Biochemist: The target is a heme oxygenase from Bacillales: MIVITNTIRVKKGAGESLAERFNRPGEVEKSQGFLALNLLQTRDTEEYDEFVVWTMWTSKEAHDEWTRGETFRKSHSGPRPDFILSSKITYYDVVGQRNPVSSPLEVN

The starting antibody Fv is: VH: EVQLVESGGGLVQPGGSLRLSCAASGFILNAHEDHWVRQAPGKGLEWVAYIFSLSGDTSYADSVKGRFTISADTSKNTAYLQMNSLRAEDTAVYYCARIEIFYGIPGLEPQGGGFQYWGQGTLVTVSS VL: DIQMTQSPSSLSASVGDRVTITCRASQSIGNYLAWYQQKPGKAPKLLIYSASSLQSGVPSRFSGSRSGTDFTLTISSLQPEDFATYYCQQYDDFPYTFGQGTKVEIK

Co-folded model of the target and the binder:
């Protein structure tokens, strides 16, 4: 199980329309091995807006298979929009998970 | 600000080997395709190979399959072309080119692109 | 493989002339076509992508168009800095392929 993040920095003020776009239903949710997507905005940034597209997959191979689509490659290549300052993709192995327990008032 | 620099060209005998490097700097995206394109003296452009930074997928022109291997070292932001069993017809200037991938920005108009970024090339001469 | 047939192989034109260069694909490639300019001793420079989209920083006198599998690069008013060799390139399917080039000479 793997987490893949894309940390995107944009010009201050450009981020509101990006949040709406990222929250629309897409085709990635239908991919084999897709588990979850969270769109995060980093708090308290002053010189830029920063978003993290956080995804979870059953394996790196599942994610790679999604990127092999001809439409994906052609749709995601080309000129960088002027408001994009940076984008960095990072891979994480999920080495542990914890879930909440019952409230202390409910135990016993 | 963005830059691609090829190196490793030179004179080699038929049947010999060379390894070309393409060092990238100033790029702000770590999702990308690296391509090699060659041009024989006085001739046109010929696409040679590509590698995708995320999956490591590759493809090759028929003229080089089995002889050339493209690879990348993402920690050094560098792509390589290992050229084996070189022939006289491999004599060319070898350019590297990069396509940046804006992964994770759904809903932007698909632009699709040609090669936006090129190095200045490195000369490979195969002759006895 | 997809063959790109480019014409003419060379042409001469005067400053101010309208210049047209064509490429024909051996099969449908949609709009996945680029045009490049190359000057002697230099790397190619992208002019047009997606058949008709002008790359940032390229003068508006350059334009591209498509009719089926036929593609056209037009220079509306030729300038002295436009003499170069021009290439089309399909990027619909591997192996990517280029036309053989068109040398534009000022005369």
């Amino acid at each position: 199980m793997i987490v893949i993040t894309n940390t995107i920095r944009v010009k201050k003020g450009a981020g509101e329309s990006l949040a709406e776009r990222f929250n629309r239903p897409g085709e990635v949710e239908k991919s084999q091995g897709f588990l979850a997507l969270n769109l995060l905005q980093t708090r308290d940034t002053e010189e830029y807006d920063e978003f993290v597209v956080w995804t979870m997959w059953t394996s790196k191979e599942a994610h790679d298979e999604w990127t092999r689509g001809e439409t994906f490659r052609k749709s995601h290549s080309g000129p960088r929009p002027d408001f994009i300052l940076s984008s960095k993709i990072t891979y994480y192995d999920v080495v542990g998970q914890r879930n909440p327990v019952s409230s202390p008032l409910e135990v016993n | 600000e963005v830059q691609l620099v090829e190196s490793g060209g030179g004179l080699v005998q038929p049947g010999g080997s060379l390894r070309l490097s393409c060092a990238a700097s100033g790029f702000i995206l770590n999702a990308h395709e690296d391509h090699w394109v060659r041009q024989a003296p006085g001739k046109g452009l010929e696409w040679v190979a590509y590698i995708f930074s995320l999956s490591g997928d590759t493809s090759y022109a028929d003229s080089v399959k089995g002889r050339f291997t493209i690879s990348a070292d993402t920690s050094k932001n560098t792509a390589y072309l290992q050229m084996n069993s070189l022939r006289a017809e491999d004599t060319a200037v070898y350019y590297c080119a990069r396509i940046e991938i804006f992964y994770g920005i759904p809903g932007l108009e698909p632009q699709g692109g040609g090669f936006q970024y090129w190095g200045q090339g490195t000369l490979v001469t195969v002759s006895s | 493989d997809i063959q790109m047939t480019q014409s003419p192989s060379s042409l001469s034109a005067s400053v101010g002339d309208r210049v047209t260069i064509t490429c024909r694909a051996s099969q449908s490639i949609g709009n996945y076509l680029a045009w490049y300019q190359q000057k002697p001793g230099k790397a190619p420079k992208l002019l047009i992508y997606s058949a008709s989209s002008l790359q940032s920083g390229v003068p508006s006198r350059f334009s591209g168009s498509r009719s089926g599998t036929d593609f056209t690069l037009t220079i509306s008013s030729l300038q002295p800095e436009d003499f170069a060799t021009y290439y089309c390139q399909q990027y619909d399917d591997f192996p990517y392929t280029f036309g053989q080039g068109t040398k534009v000479e000022i005369k």

How does it sit?

Structural biologist: The structures are predicted, and every effect on binding is a model's judgment of the interface rather than a measurement. I number each chain sequentially; antibody residues carry HC or LC, and the rest are the target's. CDR-H3 reaches from N6 to H76, CDR-H1 lies along the strand around S87, and CDR-H2 and the light chain meet the helical stretch from K60 to K74.

Biochemist: Does HC A31F leave affinity intact?

Structural biologist: No, predicted affinity drops. This CDR-H1 alanine only grazes I89. Phenylalanine packs against F72 and I89, but the HC E33 salt bridge to R73 disappears, as does HC F102's packing on R80 and P81. The ring may crowd its neighbours.

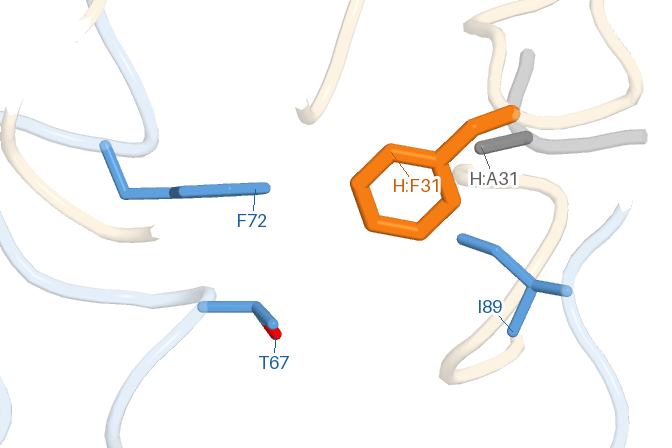
HC A31F beside target T67, F72 and I89, with the old side chain gray, the new one orange and target residues blue. In every panel, a dashed line is a polar contact in that particular model; the discussion ignores those that don't recur across predictions.

Biochemist: Does HC L54I/I101L/G107T hold the target more firmly than the current lead?

Structural biologist: Yes, more firmly in the prediction, making this the current lead. In CDR-H3, HC T107 hydrogen-bonds to the S75 backbone, where glycine made no such bond, and HC L101 keeps the packing on H76 and S77. In CDR-H2, HC I54 loosens contact with K60, I89 and Y91. The new bonds may steady CDR-H3, though no replacement is isolated.

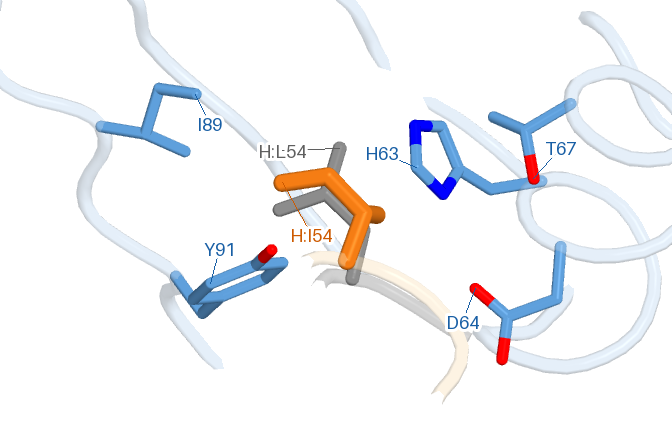
HC L54I near target H63, D64, T67, I89 and Y91.

Biochemist: What is your best estimate of how HC E33L affects binding?

Structural biologist: It weakens it, by this estimate. Leucine cannot keep glutamate's salt bridge to R73. HC Y50 and HC D57 engage that arginine instead, but CDR-H3 loses backbone bonds to S75 and H76, suggesting that the original charge pair helps position the interface.

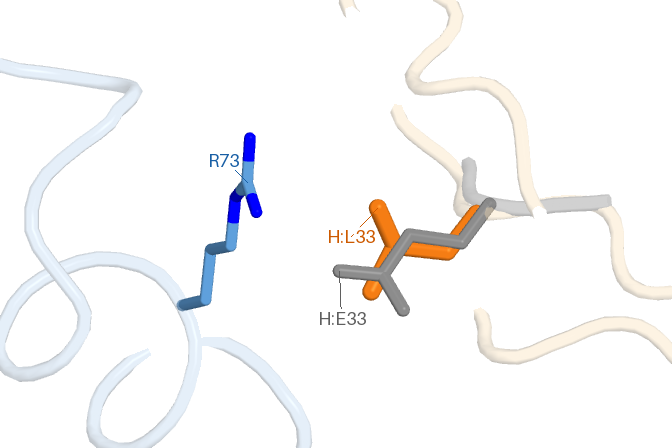
HC E33L beside target R73.

Biochemist: Does HC L29E/E100T make the association less stable?

Structural biologist: Yes, it is predicted to be less stable. HC E29 turns a light contact into a salt bridge with R80, while HC T100 loses glutamate's faint touch on that arginine. HC I28 loses its backbone bond to S87, perhaps outweighing the new charge pair.

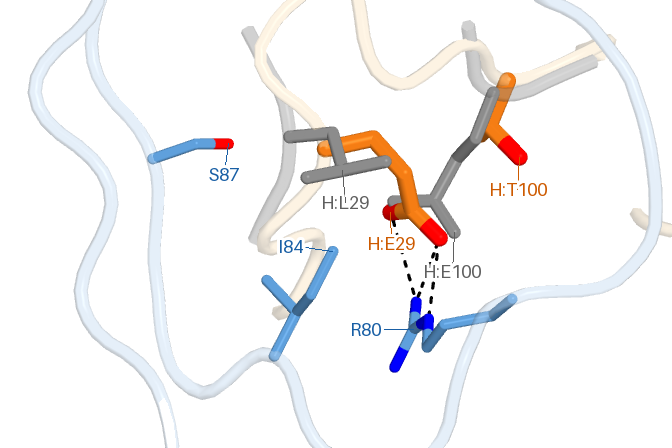
HC L29E/E100T with target R80, I84 and S87.

Biochemist: Does affinity survive HC P106Q/G112E with LC D92N?

Structural biologist: No, computed affinity falls. HC Q106 and HC E112 replace glancing contacts with packing on G26 and on G78 and P79, respectively. Neutral LC N92, in CDR-L3, no longer puts a like charge near E70, but forfeits the K74 salt bridge. That loss could matter, as could altered loop flexibility.

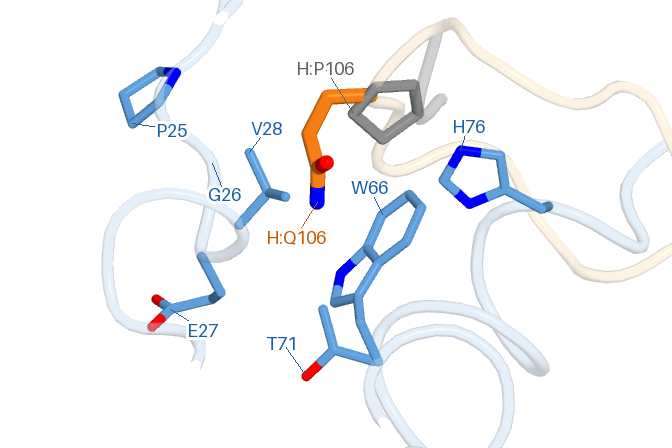
HC P106Q among target P25, G26, E27, V28, W66, T71 and H76.

Biochemist: Is the target bound more firmly with HC S55Q/Y103F/L108Q?

Structural biologist: No, less firmly, as modelled. HC Q55 trades packing on D64 for contacts with T67 and R68, and HC Q108 reaches P25 and G26, where leucine had no lasting contact. HC F103 lacks the hydroxyl that bonded to H63, and CDR-H3 loses backbone bonds to S75 and H76. The loop may be less well seated.

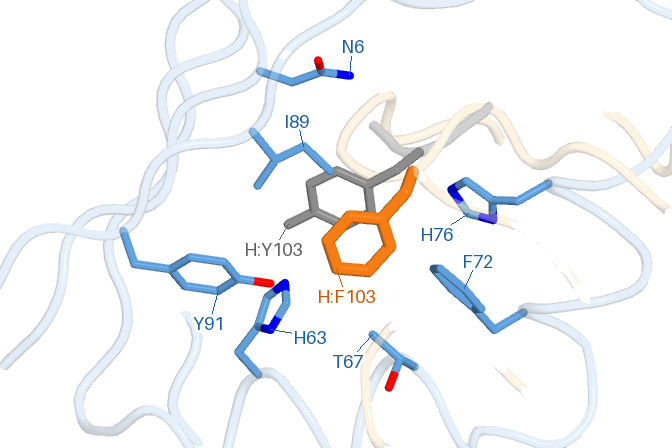
HC Y103F among target N6, H63, T67, F72, H76, I89 and Y91.

Biochemist: Would HC I54L/Y103F strengthen, weaken or preserve binding?

Structural biologist: The prediction is that it weakens it. Restoring HC L54 recovers packing on I89. HC F103 keeps most of tyrosine's packing, but the H63 hydrogen bond goes again, hinting that hydrophobic fit alone is insufficient there.

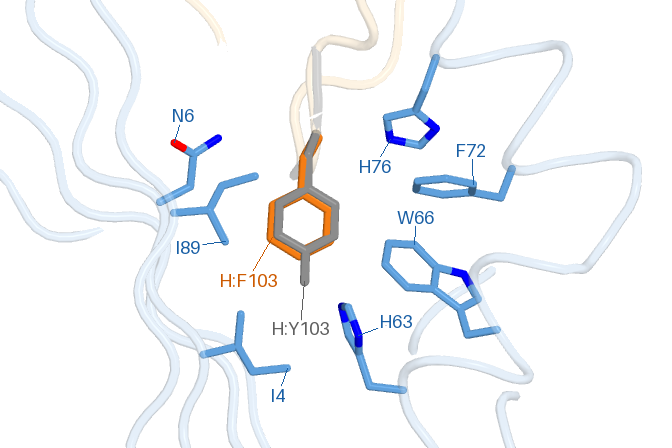
HC Y103F with target I4, N6, H63, W66, F72, H76 and I89.

Biochemist: Does HC S55R/L101Y destabilize the complex?

Structural biologist: Yes, predicted stability declines. HC Y101 adds F72 to leucine's contacts. HC R55 gains hydrogen bonds to T67 but brings positive charge beside R68, and HC D57 stops packing on that arginine. Repulsion is one plausible cause.

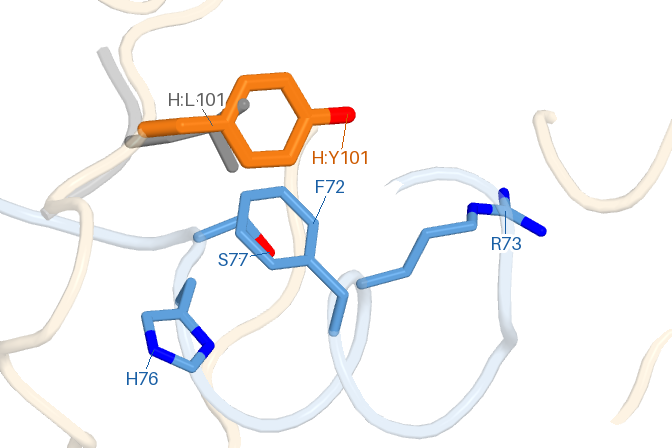
HC L101Y beside target F72, R73, H76 and S77.

Biochemist: Is affinity intact with HC Y103F/P106A?

Structural biologist: No, it is expected to drop. Like proline, HC A106 only brushes the target, while HC F103 again forgoes the H63 bond. That recurring loss points to the hydroxyl, although this replacement never appears alone.

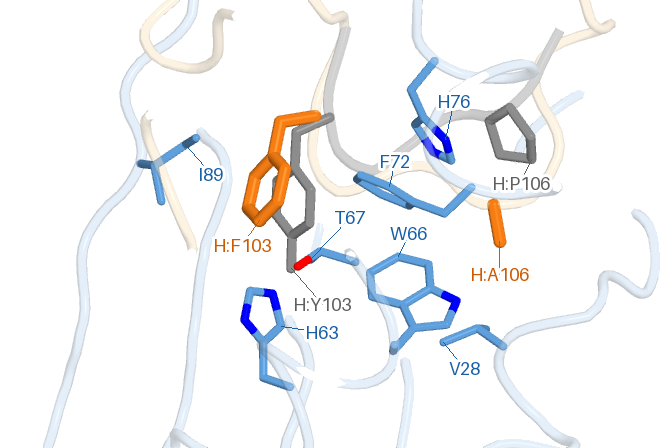
HC Y103F/P106A with target V28, H63, W66, T67, F72, H76 and I89.

Biochemist: Does HC A31S with LC Y32F give a firmer hold than the current lead?

Structural biologist: No, the predicted hold is weaker. HC S31 still grazes I89, and LC F32, in CDR-L1, still packs on K74, so those contacts explain little. Nearby, HC I28 loses its backbone bond to S87, which may contribute.

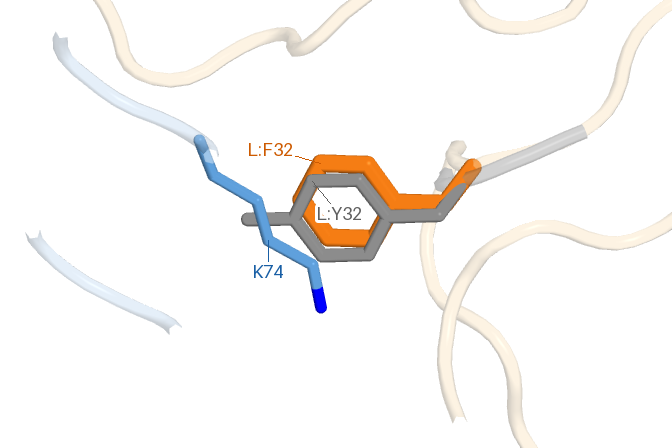
LC Y32F beside target K74.

Biochemist: How would you expect HC L29F/D57Y/L101D to affect binding?

Structural biologist: It roughly preserves it, by this estimate, so the current lead stays. HC F29 packs more fully, against R80, I84 and S87. HC Y57 exchanges the R68 salt bridge for an E65 hydrogen bond and packing on D64, and HC D101 trades S77 for F72. Gains and losses may cancel.

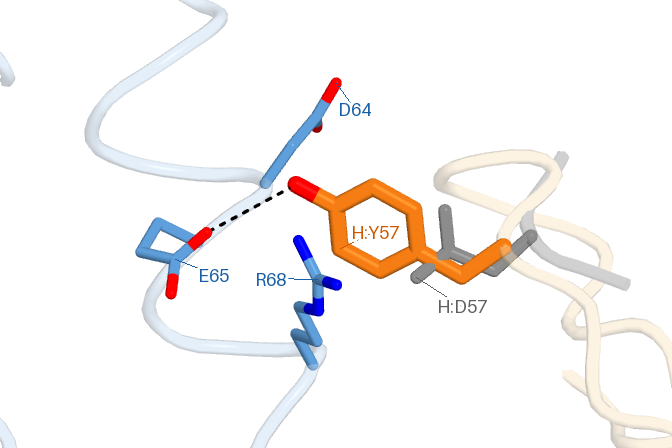
HC D57Y near target D64, E65 and R68.

Biochemist: Is the association less stable with HC I28F/S55N?

Structural biologist: No, it is predicted to be more stable, and this becomes the current lead. HC F28 keeps isoleucine's packing and extends it to S87. Its backbone bond there goes, but HC L29 now pairs with the S87 and I89 backbones, much like an added strand. HC N55 retains serine's D64 contact and adds a hydrogen bond to T67. Either replacement could be responsible.

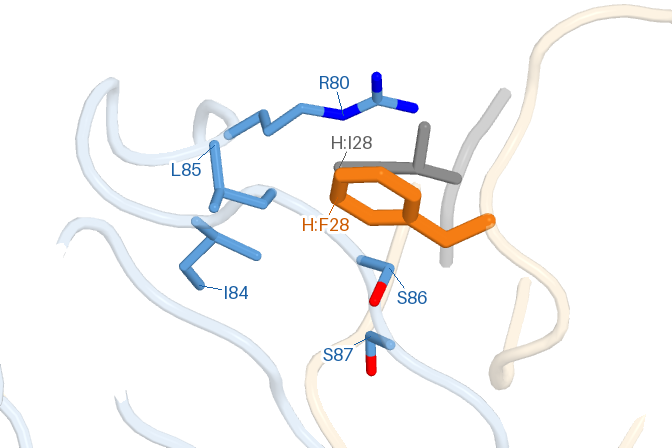
HC I28F against target R80, I84, L85, S86 and S87.

Biochemist: Does HC I105L maintain affinity?

Structural biologist: Predicted affinity actually increases, so this is now the current lead. Leucine keeps isoleucine's packing on I8 and L18, while a backbone hydrogen bond replaces the packing on R21. HC P106 and HC P110 settle against H76 and T71, and HC N30 bonds to N6. Moving the side chain's branch away from the backbone probably lets CDR-H3 fit better.

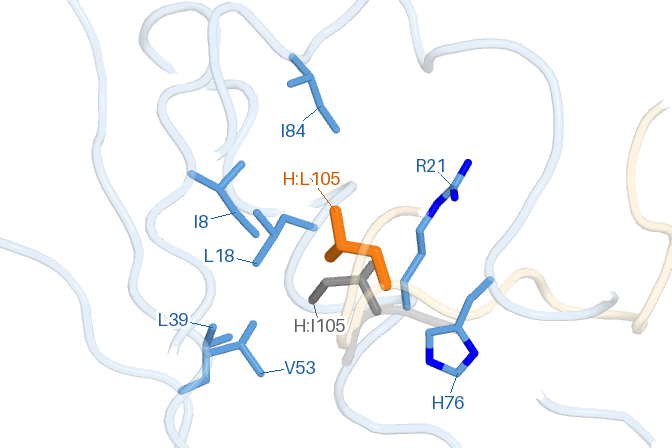
HC I105L among target I8, L18, R21, L39, V53, H76 and I84.

Biochemist: Does HC D57G/L108D grip the target more firmly?

Structural biologist: No, far less firmly in the prediction. Glycine removes both the salt bridge and the packing with R68, and unlike the earlier tyrosine offers nothing instead. HC D108 forms a salt bridge with R24 but gives up leucine's packing and backbone bond there, and HC P110 leaves T71 and K74. Both replacements may contribute.

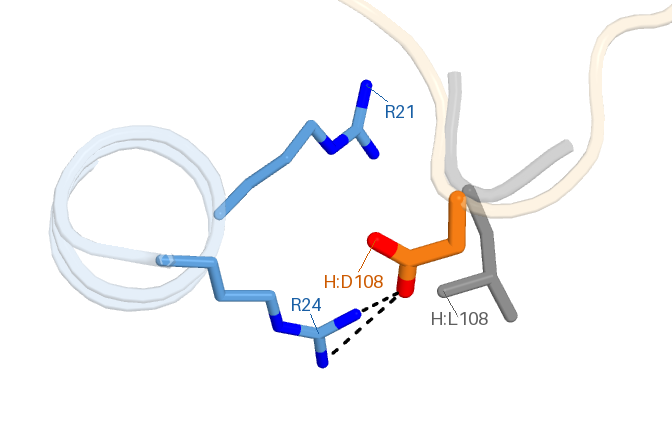
HC L108D near target R21 and R24.

Biochemist: Which design is best overall?

Structural biologist: The one carrying HC I28F/L54I/S55N/I101L/I105L/G107T, predicted to bind far better than the start, with a confidently modelled interface: VH: EVQLVESGGGLVQPGGSLRLSCAASGFFLNAHEDHWVRQAPGKGLEWVAYIFSINGDTSYADSVKGRFTISADTSKNTAYLQMNSLRAEDTAVYYCARIELFYGLPTLEPQGGGFQYWGQGTLVTVSS VL: DIQMTQSPSSLSASVGDRVTITCRASQSIGNYLAWYQQKPGKAPKLLIYSASSLQSGVPSRFSGSRSGTDFTLTISSLQPEDFATYYCQQYDDFPYTFGQGTKVEIK

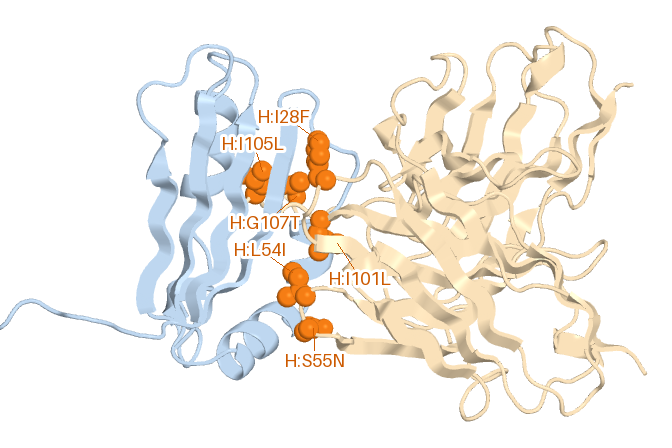
The final complex, with the target pale blue, the antibody pale orange and side chains that differ from the start as orange spheres.

Biochemist: What does this target want from a binder?

Structural biologist: The predictions favor a well-seated CDR-H3: tyrosine at HC 103 bonding to H63, leucine at HC 105 against I8 and L18, and backbone bonds from HC F102 and HC T107 to H76 and S75. Along the strand edge, they favor aromatic HC F28 with backbone pairing from HC L29, and near T67, neutral, polar HC N55. Acidic HC E33, HC D57 and LC D92 complement R73, R68 and K74, although tyrosine at HC 57 is tolerated alongside other replacements.

They argue against a bulky ring at HC 31 and losing the charge at HC 33. Less certainly, since these come in combinations, avoid arginine at HC 55, glycine at HC 57, phenylalanine at HC 103, and new salt bridges that cost existing backbone bonds.